# Tuning a minibinder against a bacterial nucleotidyl transferase domain

The target is a bacterial polymerase nucleotidyl transferase domain-containing protein.

Target sequence: MKRPDIVRRIAEVIHHIAPDAKTILYGSEARGDARHDSDIDLLILLDDSEELTPDRELELRRPLSELEAQTGVAINALVLLRHAWEQLVSPFTINVSREGIVL

Starting binder sequence: SKLFKKIARPILDMLYEIYFELQRMLNEEKEKVEKGEGSKLKAIILKILIRIIIGIMIFFYQIRVPIREKLEEIEEKEEEQQ

Predicted starting complex, target first:
């Protein structure tokens, strides 16, 4: 992890909004080969007791966009229910599970 | 990689809009079925469509990383040749 301050801020924001969510950092930041201009790639898995709605997705996306503006670092997030992610098995989902850092 | 984000983000937003509309339609049909007015077949079809759109979202999100890394490699080679 090359930029732990930004990652910590992301984790704090998401934990405040969705404390039961499982957030996985992946990509170059998780591998440890990020550059200063590299994207931060996130997978945000909401607890299955929740409903994934437009309002809920926006509630997570908006403060991440604010962090992007403050830091100049691109933050890419996909929000799903945990069960929806776990039902799919592919080379990508396996790699995210192996390389990812749970925040 | 800012160019890639400008293209990929609107596509992901569109996929979310399709997902949310399908979920709204399913919730509505489930309520009708509870009242004896809906169609169980329509609800089954909507569930299948929702699973398909989730798969498309994950597939699209998956392919972003190798495409982004390829574009960055090309940009690095262009800088070295200047």
């Amino acid at each position: 992890m090359k930029r732990p301050d930004i990652v910590r801020r992301i984790a704090e924001v998401i934990h405040h909004i969705a404390p039961d969510a499982k957030t996985i950092l992946y990509g170059s930041e998780a591998r440890g080969d990020a550059r200063h201009d590299s994207d931060i790639d996130l997978l945000i898995l909401l607890d299955d007791s929740e409903e994934l709605t437009p309002d809920r997705e926006l509630e997570l996306r908006r403060p991440l966009s604010e962090l992007e503006a403050q830091t100049g670092v691109a933050i890419n997030a996909l929000v799903l229910l945990r069960h929806a992610w776990e039902q799919l098995v592919s080379p990508f989902t396996i790699n995210v599970s192996r390389e990812g850092i749970v925040l | 990689s800012k160019l890639f984000k400008k293209i990929a983000r609107p596509i992901l937003d569109m996929l979310y809009e399709i997902y949310f509309e399908l979920q709204r339609m399913l919730n509505e049909e489930k309520e009708k079925v509870e009242k004896g007015e809906g169609s169980k077949l329509k609800a089954i079809i909507l569930k299948i469509l929702i699973r398909i759109i989730i798969g498309i979202m994950i597939f699209f999100y998956q392919i972003r990383v190798p495409i982004r890394e390829k574009l960055e490699e090309i940009e690095e080679k262009e800088e070295e040749q200047q």

All structures and binding effects here come from computation; none has been measured.

## The binder's N-terminus

Round 1. Is the binder change S1Q predicted to be harmful or helpful?

Result: Harmful, apparently. S1, in the binder's opening loop, hydrogen bonds to target D39. The longer glutamine may not reproduce that bond, and the variant has no reliable placement on the target. The starting design stays.

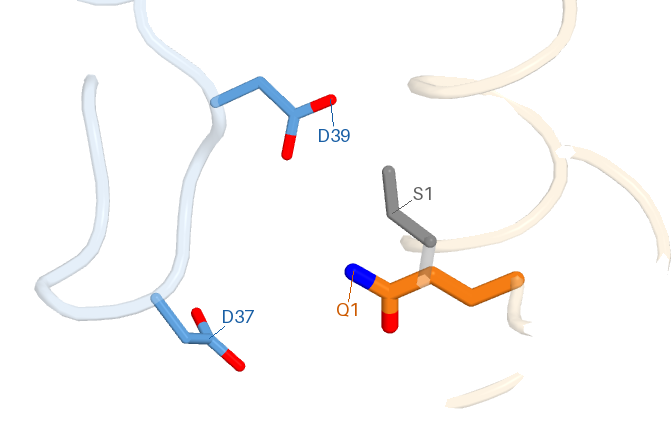
S1Q near target D37 and D39, with the old side chain gray, the new one orange and target residues blue. These views use one predicted model apiece and draw its polar contacts as dashes; a bond that most other predictions lack is treated as absent in the text.

## Along both helices

Round 2. Would Y16I+V65R make a stronger or a weaker candidate for binding?

Result: Much weaker, the prediction says. In the first helix, Y16 rests against target E57 and L78 and hydrogen bonds to the backbone of V79. In the second, V65 touches target Y26. Removing the ring or adding a long, charged arginine could each explain why no convincing complex emerges.

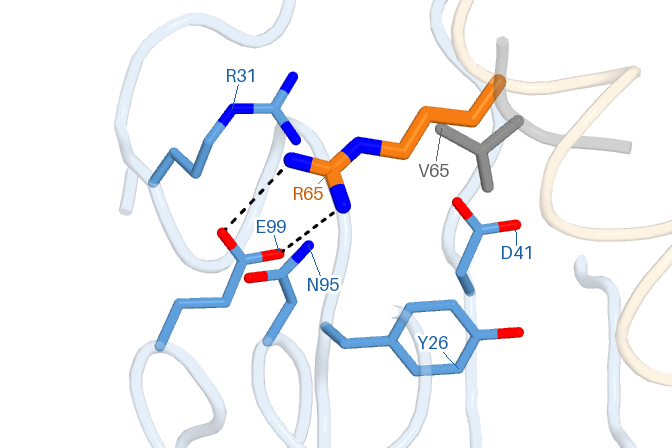
V65R among target Y26, R31 and D41.

Round 3. How does predicted affinity respond to R9N+E69P?

Result: It falls sharply, and the binding mode becomes uncertain. The changes remove the charges behind salt bridges from binder R9 to target E68 and from binder E69 to target R31. Proline may also distort the second helix.

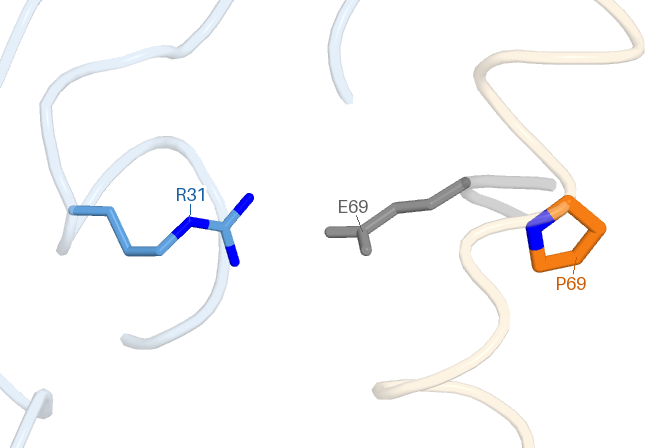
E69P beside target R31, with the variant laid onto the earlier design's pose.

Round 4. Should we expect Y16W+R64N to harm or help binding?

Result: Considerable harm is predicted, with no dependable fit. Tryptophan may be too bulky for the tyrosine's place, while asparagine cannot replace the salt bridge from binder R64 to target D41. Either could be responsible.

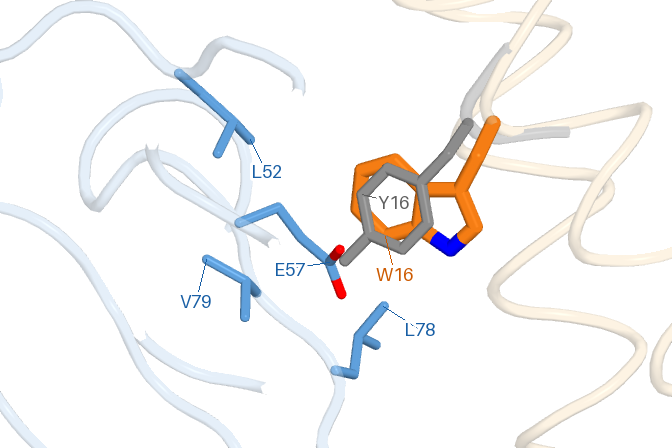
Y16W near target L52, E57, L78 and V79.

Round 5. Is K5R+R51Y expected to bind more strongly or more weakly?

Result: More strongly, by prediction. In the first helix, R5 still touches target A74 but pairs with D39 where lysine paired with E68. In the second, R51 only grazed target Q87, whereas Y51 lies against it and forms a hydrogen bond. Binder I54 also gains contact with target L88. Either change could supply the benefit, and both carry forward.

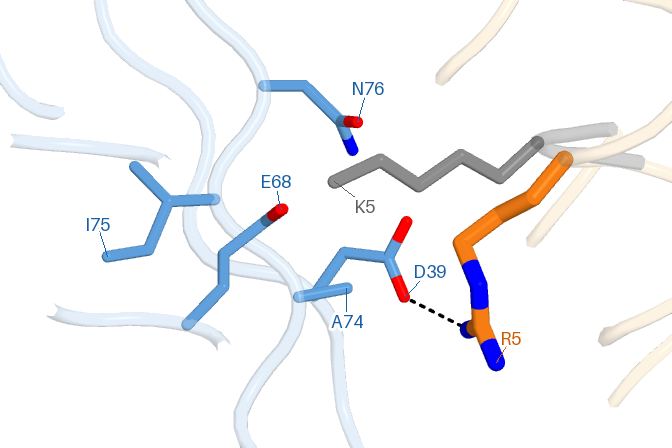
K5R with target D39, E68 and A74.

## The target's aspartates and the strand around L78

Round 6. What does R68H do to predicted affinity?

Result: It drops steeply. R68, on the binder's second helix, forms salt bridges with target D39 and D41. Histidine is shorter and mostly neutral, and its rigid ring may fit poorly here. The variant finds no clear binding position.

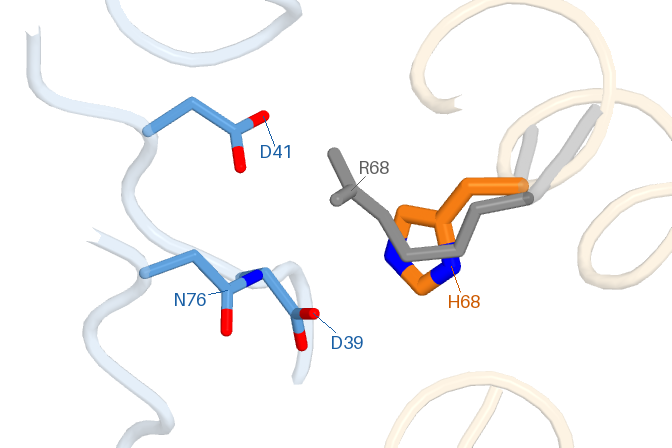
R68H near target D39, D41 and N76.

Round 7. Is Y16K harmful or helpful in the prediction?

Result: Very harmful, apparently, leaving the complex unresolved. Lysine could in principle pair with target E57, but it probably makes a poor substitute for a flat ring against target L78.

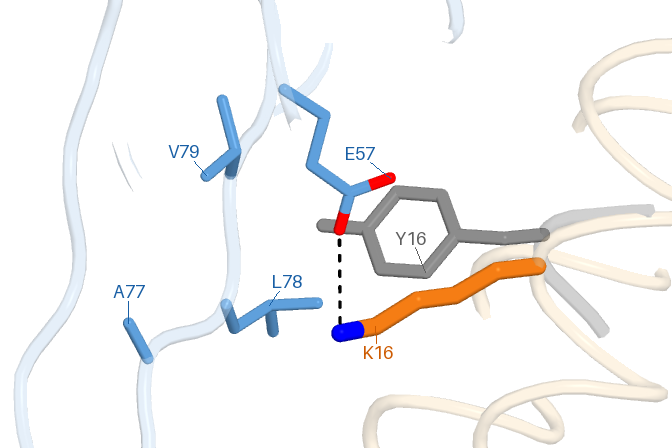
Y16K alongside target E57, L78 and V79.

Round 8. Would Y16F give a stronger or a weaker predicted binder?

Result: Far weaker, it seems, with no trustworthy placement. Phenylalanine keeps the ring but lacks the hydroxyl, suggesting that this particular design depends on the hydrogen bond to the backbone of target V79.

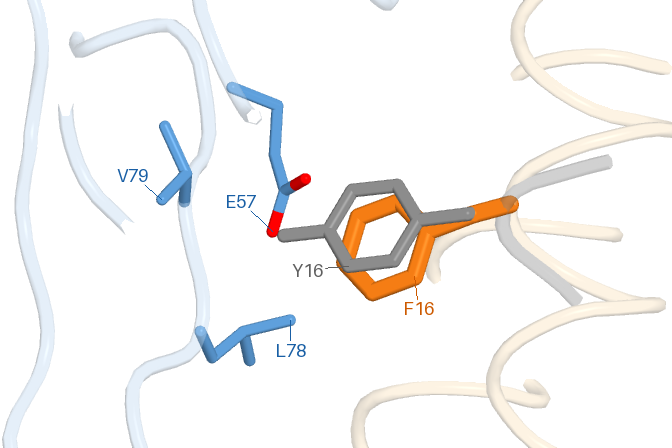
Y16F beside target E57, L78 and V79.

## The length of the second helix

Round 9. How does E79D affect predicted affinity?

Result: It holds steady. Neither acid keeps a consistent contact with the target from this end of the helix. Binder Y61 and E76 lose packing against target N76 and R35, respectively, at no evident cost. The change is not kept.

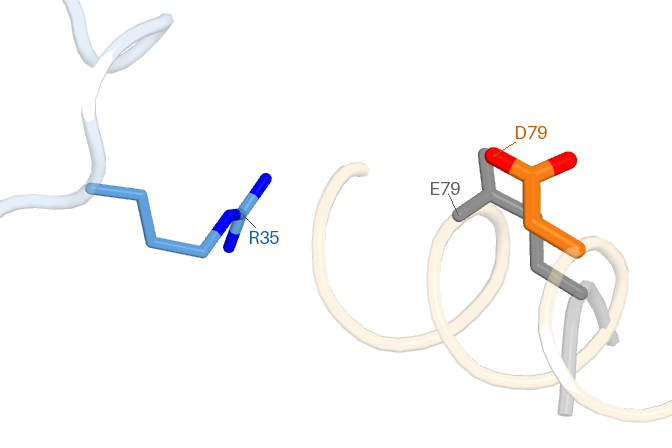
E79D and target R35.

Round 10. Is I58T+E72F expected to hurt or help?

Result: It appears to hurt badly, and no reliable complex is predicted. Binder I58 sits against target L80, W85 and L88, a hydrophobic patch that probably suits the smaller, polar threonine poorly. E72F removes a negative charge near target D39 but adds a greasy ring there. Their effects cannot be separated.

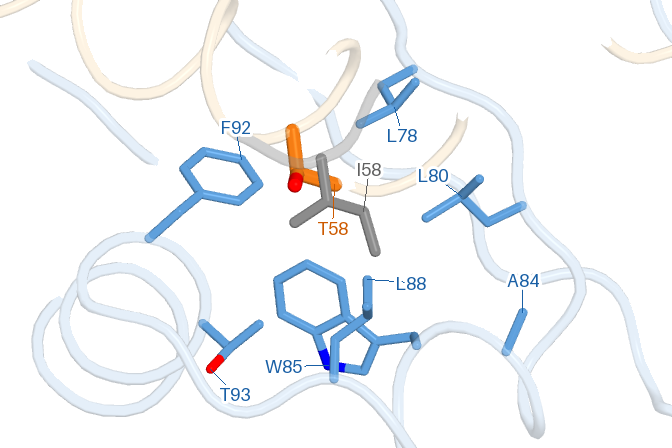
I58T among target L80, W85, L88 and F92.

Round 11. Would Y61F strengthen or weaken predicted binding?

Result: Strengthen it, it seems. F61 keeps the ring's packing against target L42, N76, A77 and L78, while losing the hydrogen bonds and the contact with target Y26. Binder E72 gains a salt bridge to target R35. Burying the hydroxyl may have cost more than its bonds repaid. F61 joins the best design so far.

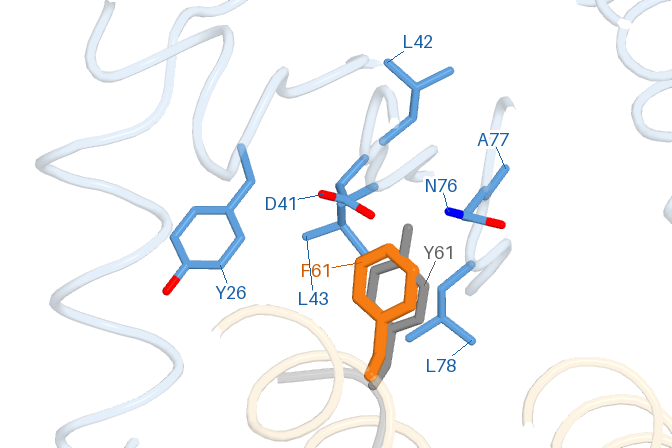
Y61F with target Y26, L42, N76, A77 and L78.

Round 12. What happens to predicted affinity with F61E+R68Q?

Result: It rises markedly. E61 trades the ring's packing for a hydrogen bond to target Y26 and contact with F92. Q68 still touches target D39 but gives up the salt bridges. Elsewhere, binder N27 gains a hydrogen bond to target E51, and binder E69 to the backbone of target S28, while the bridge from binder E72 disappears.

The local contacts do not readily explain so large a gain; perhaps the binder settles differently as a whole. Both changes carry forward, and neither can be credited alone.

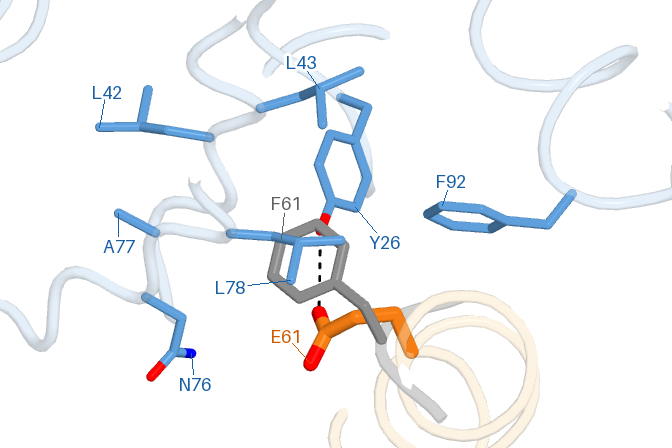
F61E near target Y26, L78 and F92.

Round 13. Is R64D predicted to harm or help?

Result: To harm greatly, with no settled binding mode. Binder R64 pairs with target D41 and leans on N76. Aspartate is shorter and reverses the charge, probably turning attraction into repulsion.

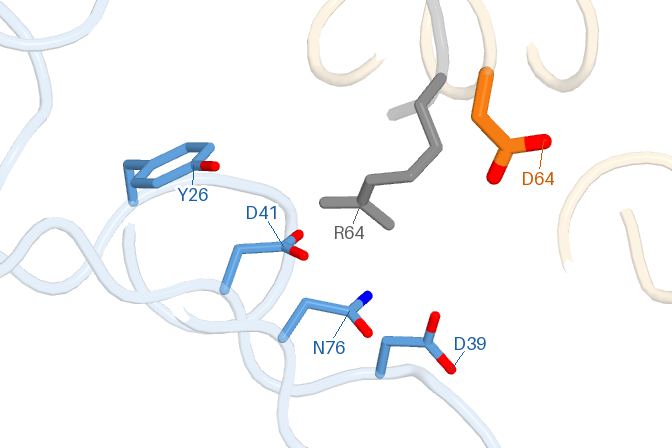
R64D facing target D39, D41 and N76.

## The surfaces around target W85 and L52

Round 14. Would D13Q+I58Y be a stronger or a weaker candidate?

Result: Much weaker in the prediction, and its placement is uncertain. Binder D13 has no lasting target contact, while I58 now nestles among target L80, W85, L88, F92 and T93. Crowding by tyrosine is plausible, though D13Q is not tested alone.

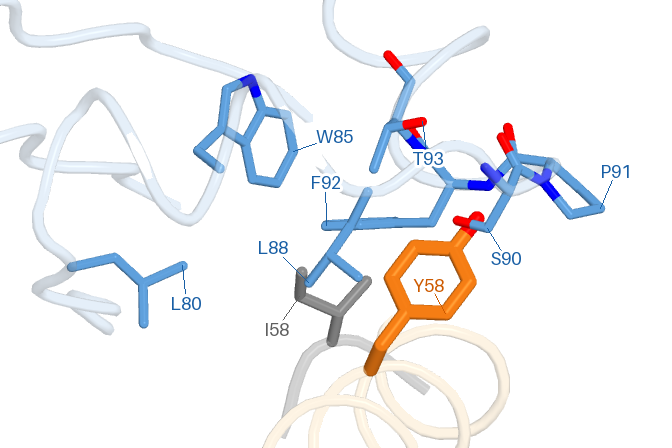
I58Y among target W85, L88, F92 and T93, with the variant laid onto the earlier design's pose.

Round 15. How does predicted affinity move with Y19M?

Result: It stays about level. Either side chain reaches target L52 from the first helix, so a ring seems unnecessary. Binder Q23 gains a hydrogen bond to that leucine's backbone as binder N27 loses its bond to target E51. Y19 stays.

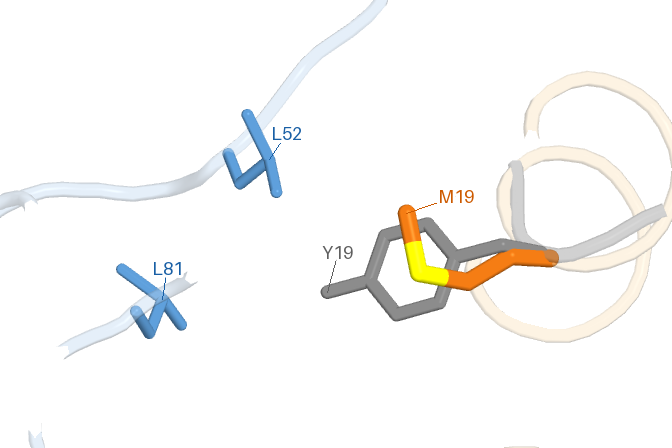
Y19M beside target L52 and L81.

## Both helices across the target's face

Round 16. Is R9Q+Q62L harmful or helpful to computed binding?

Result: Very harmful, apparently. Binder R9 forms a salt bridge with target E68 and hydrogen bonds to N76 and the I75 backbone; Q9 merely brushes target R61. Binder R5 takes over those partners but abandons target D39. Binder L62 still touches target F92 but loses glutamine's hydrogen bond to its backbone. Either loss could matter.

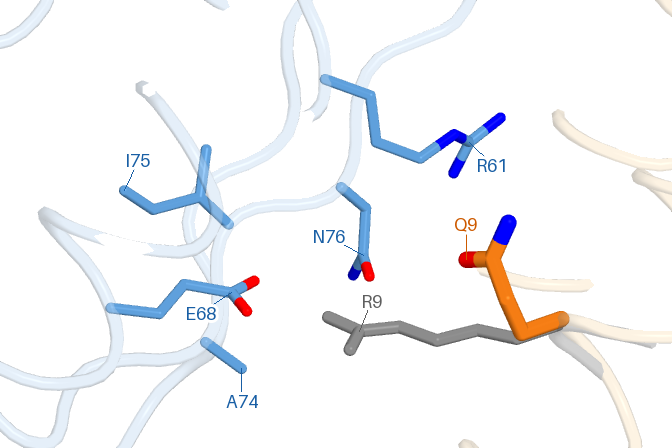
R9Q with target R61, E68, I75 and N76.

Round 17. Is the I58M variant expected to be a stronger or a weaker binder?

Result: Stronger, the prediction suggests. M58 keeps contact with target W85, L88, F92 and T93 but loses L80, and binder E72 lets go of target S38 and the D39 backbone. These contacts do not explain the gain, though flexible, unbranched methionine may fit the patch with less strain. M58 carries forward.

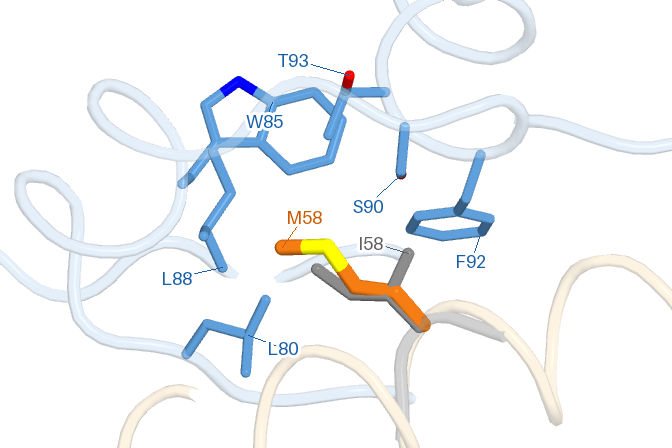
I58M among target L80, W85, L88, F92 and T93.

## The first helix's aromatic residues

Round 18. What does F20Y do to predicted affinity?

Result: It barely moves. Both rings lie against target L52, T53, P54 and E57. Tyrosine adds hydrogen bonds to E57 and the T53 backbone, which may only repay the cost of taking its hydroxyl out of water. F20 stays.

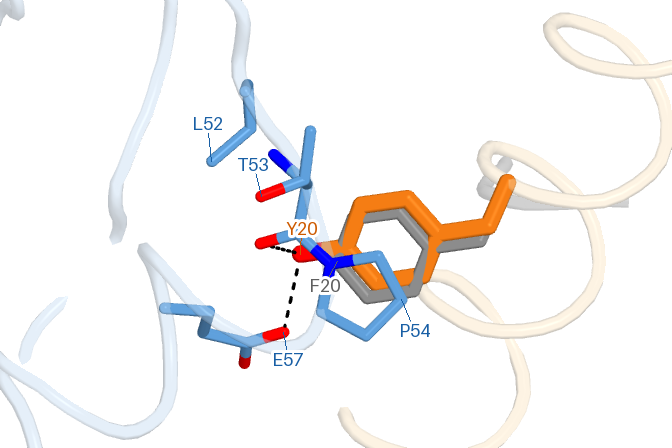
F20Y against target L52, T53, P54 and E57.

Round 19. Is Y16F, made in the best design so far, predicted to be harmful or helpful?

Result: Neither, apparently. F16 packs against target L78 and V79, without the backbone hydrogen bond or the E57 contact. The same change is very costly in round 8, so the changes adopted since seem to make the hydroxyl dispensable. Y16 is retained.

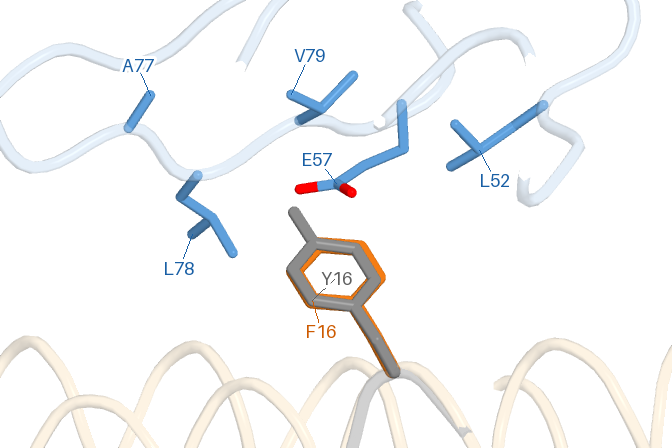
Y16F near target E57, L78 and V79.

## The whole interface

The best design overall comes from round 17. It carries K5R+R51Y+I58M+Y61E+R68Q and is predicted to bind far better than the start, in a confidently modelled complex.

Final binder sequence: SKLFRKIARPILDMLYEIYFELQRMLNEEKEKVEKGEGSKLKAIILKILIYIIIGIMMFFEQIRVPIQEKLEEIEEKEEEQQ

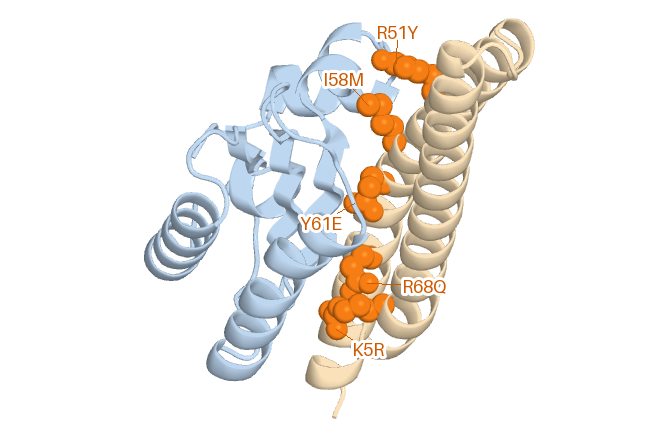
The final complex, with the target pale blue, the binder pale orange and side chains that differ from the start as orange spheres.

On the binder's first helix, the predictions favor arginines at positions 5 and 9, facing target D39 and E68. They favor tyrosine at 16 against target L78, with phenylalanine tolerated only in the later design. Near target L52, binder position 19 accepts tyrosine or methionine, and 20 accepts phenylalanine or tyrosine.

On the second helix, they favor methionine at 58 for the hydrophobic patch around target W85, and arginine at 64 for target D41. The favored design also places Y51 against target Q87, Q62 against target F92, and E61 and Q68 by target Y26 and D39, though the evidence for these, as for R5 and R9, comes from paired changes.

The predictions argue against glutamine at binder position 1, lysine at 16, aspartate at 64 and histidine at 68. Paired changes also cast doubt on isoleucine or tryptophan at 16, threonine or tyrosine at 58, and proline within the second helix.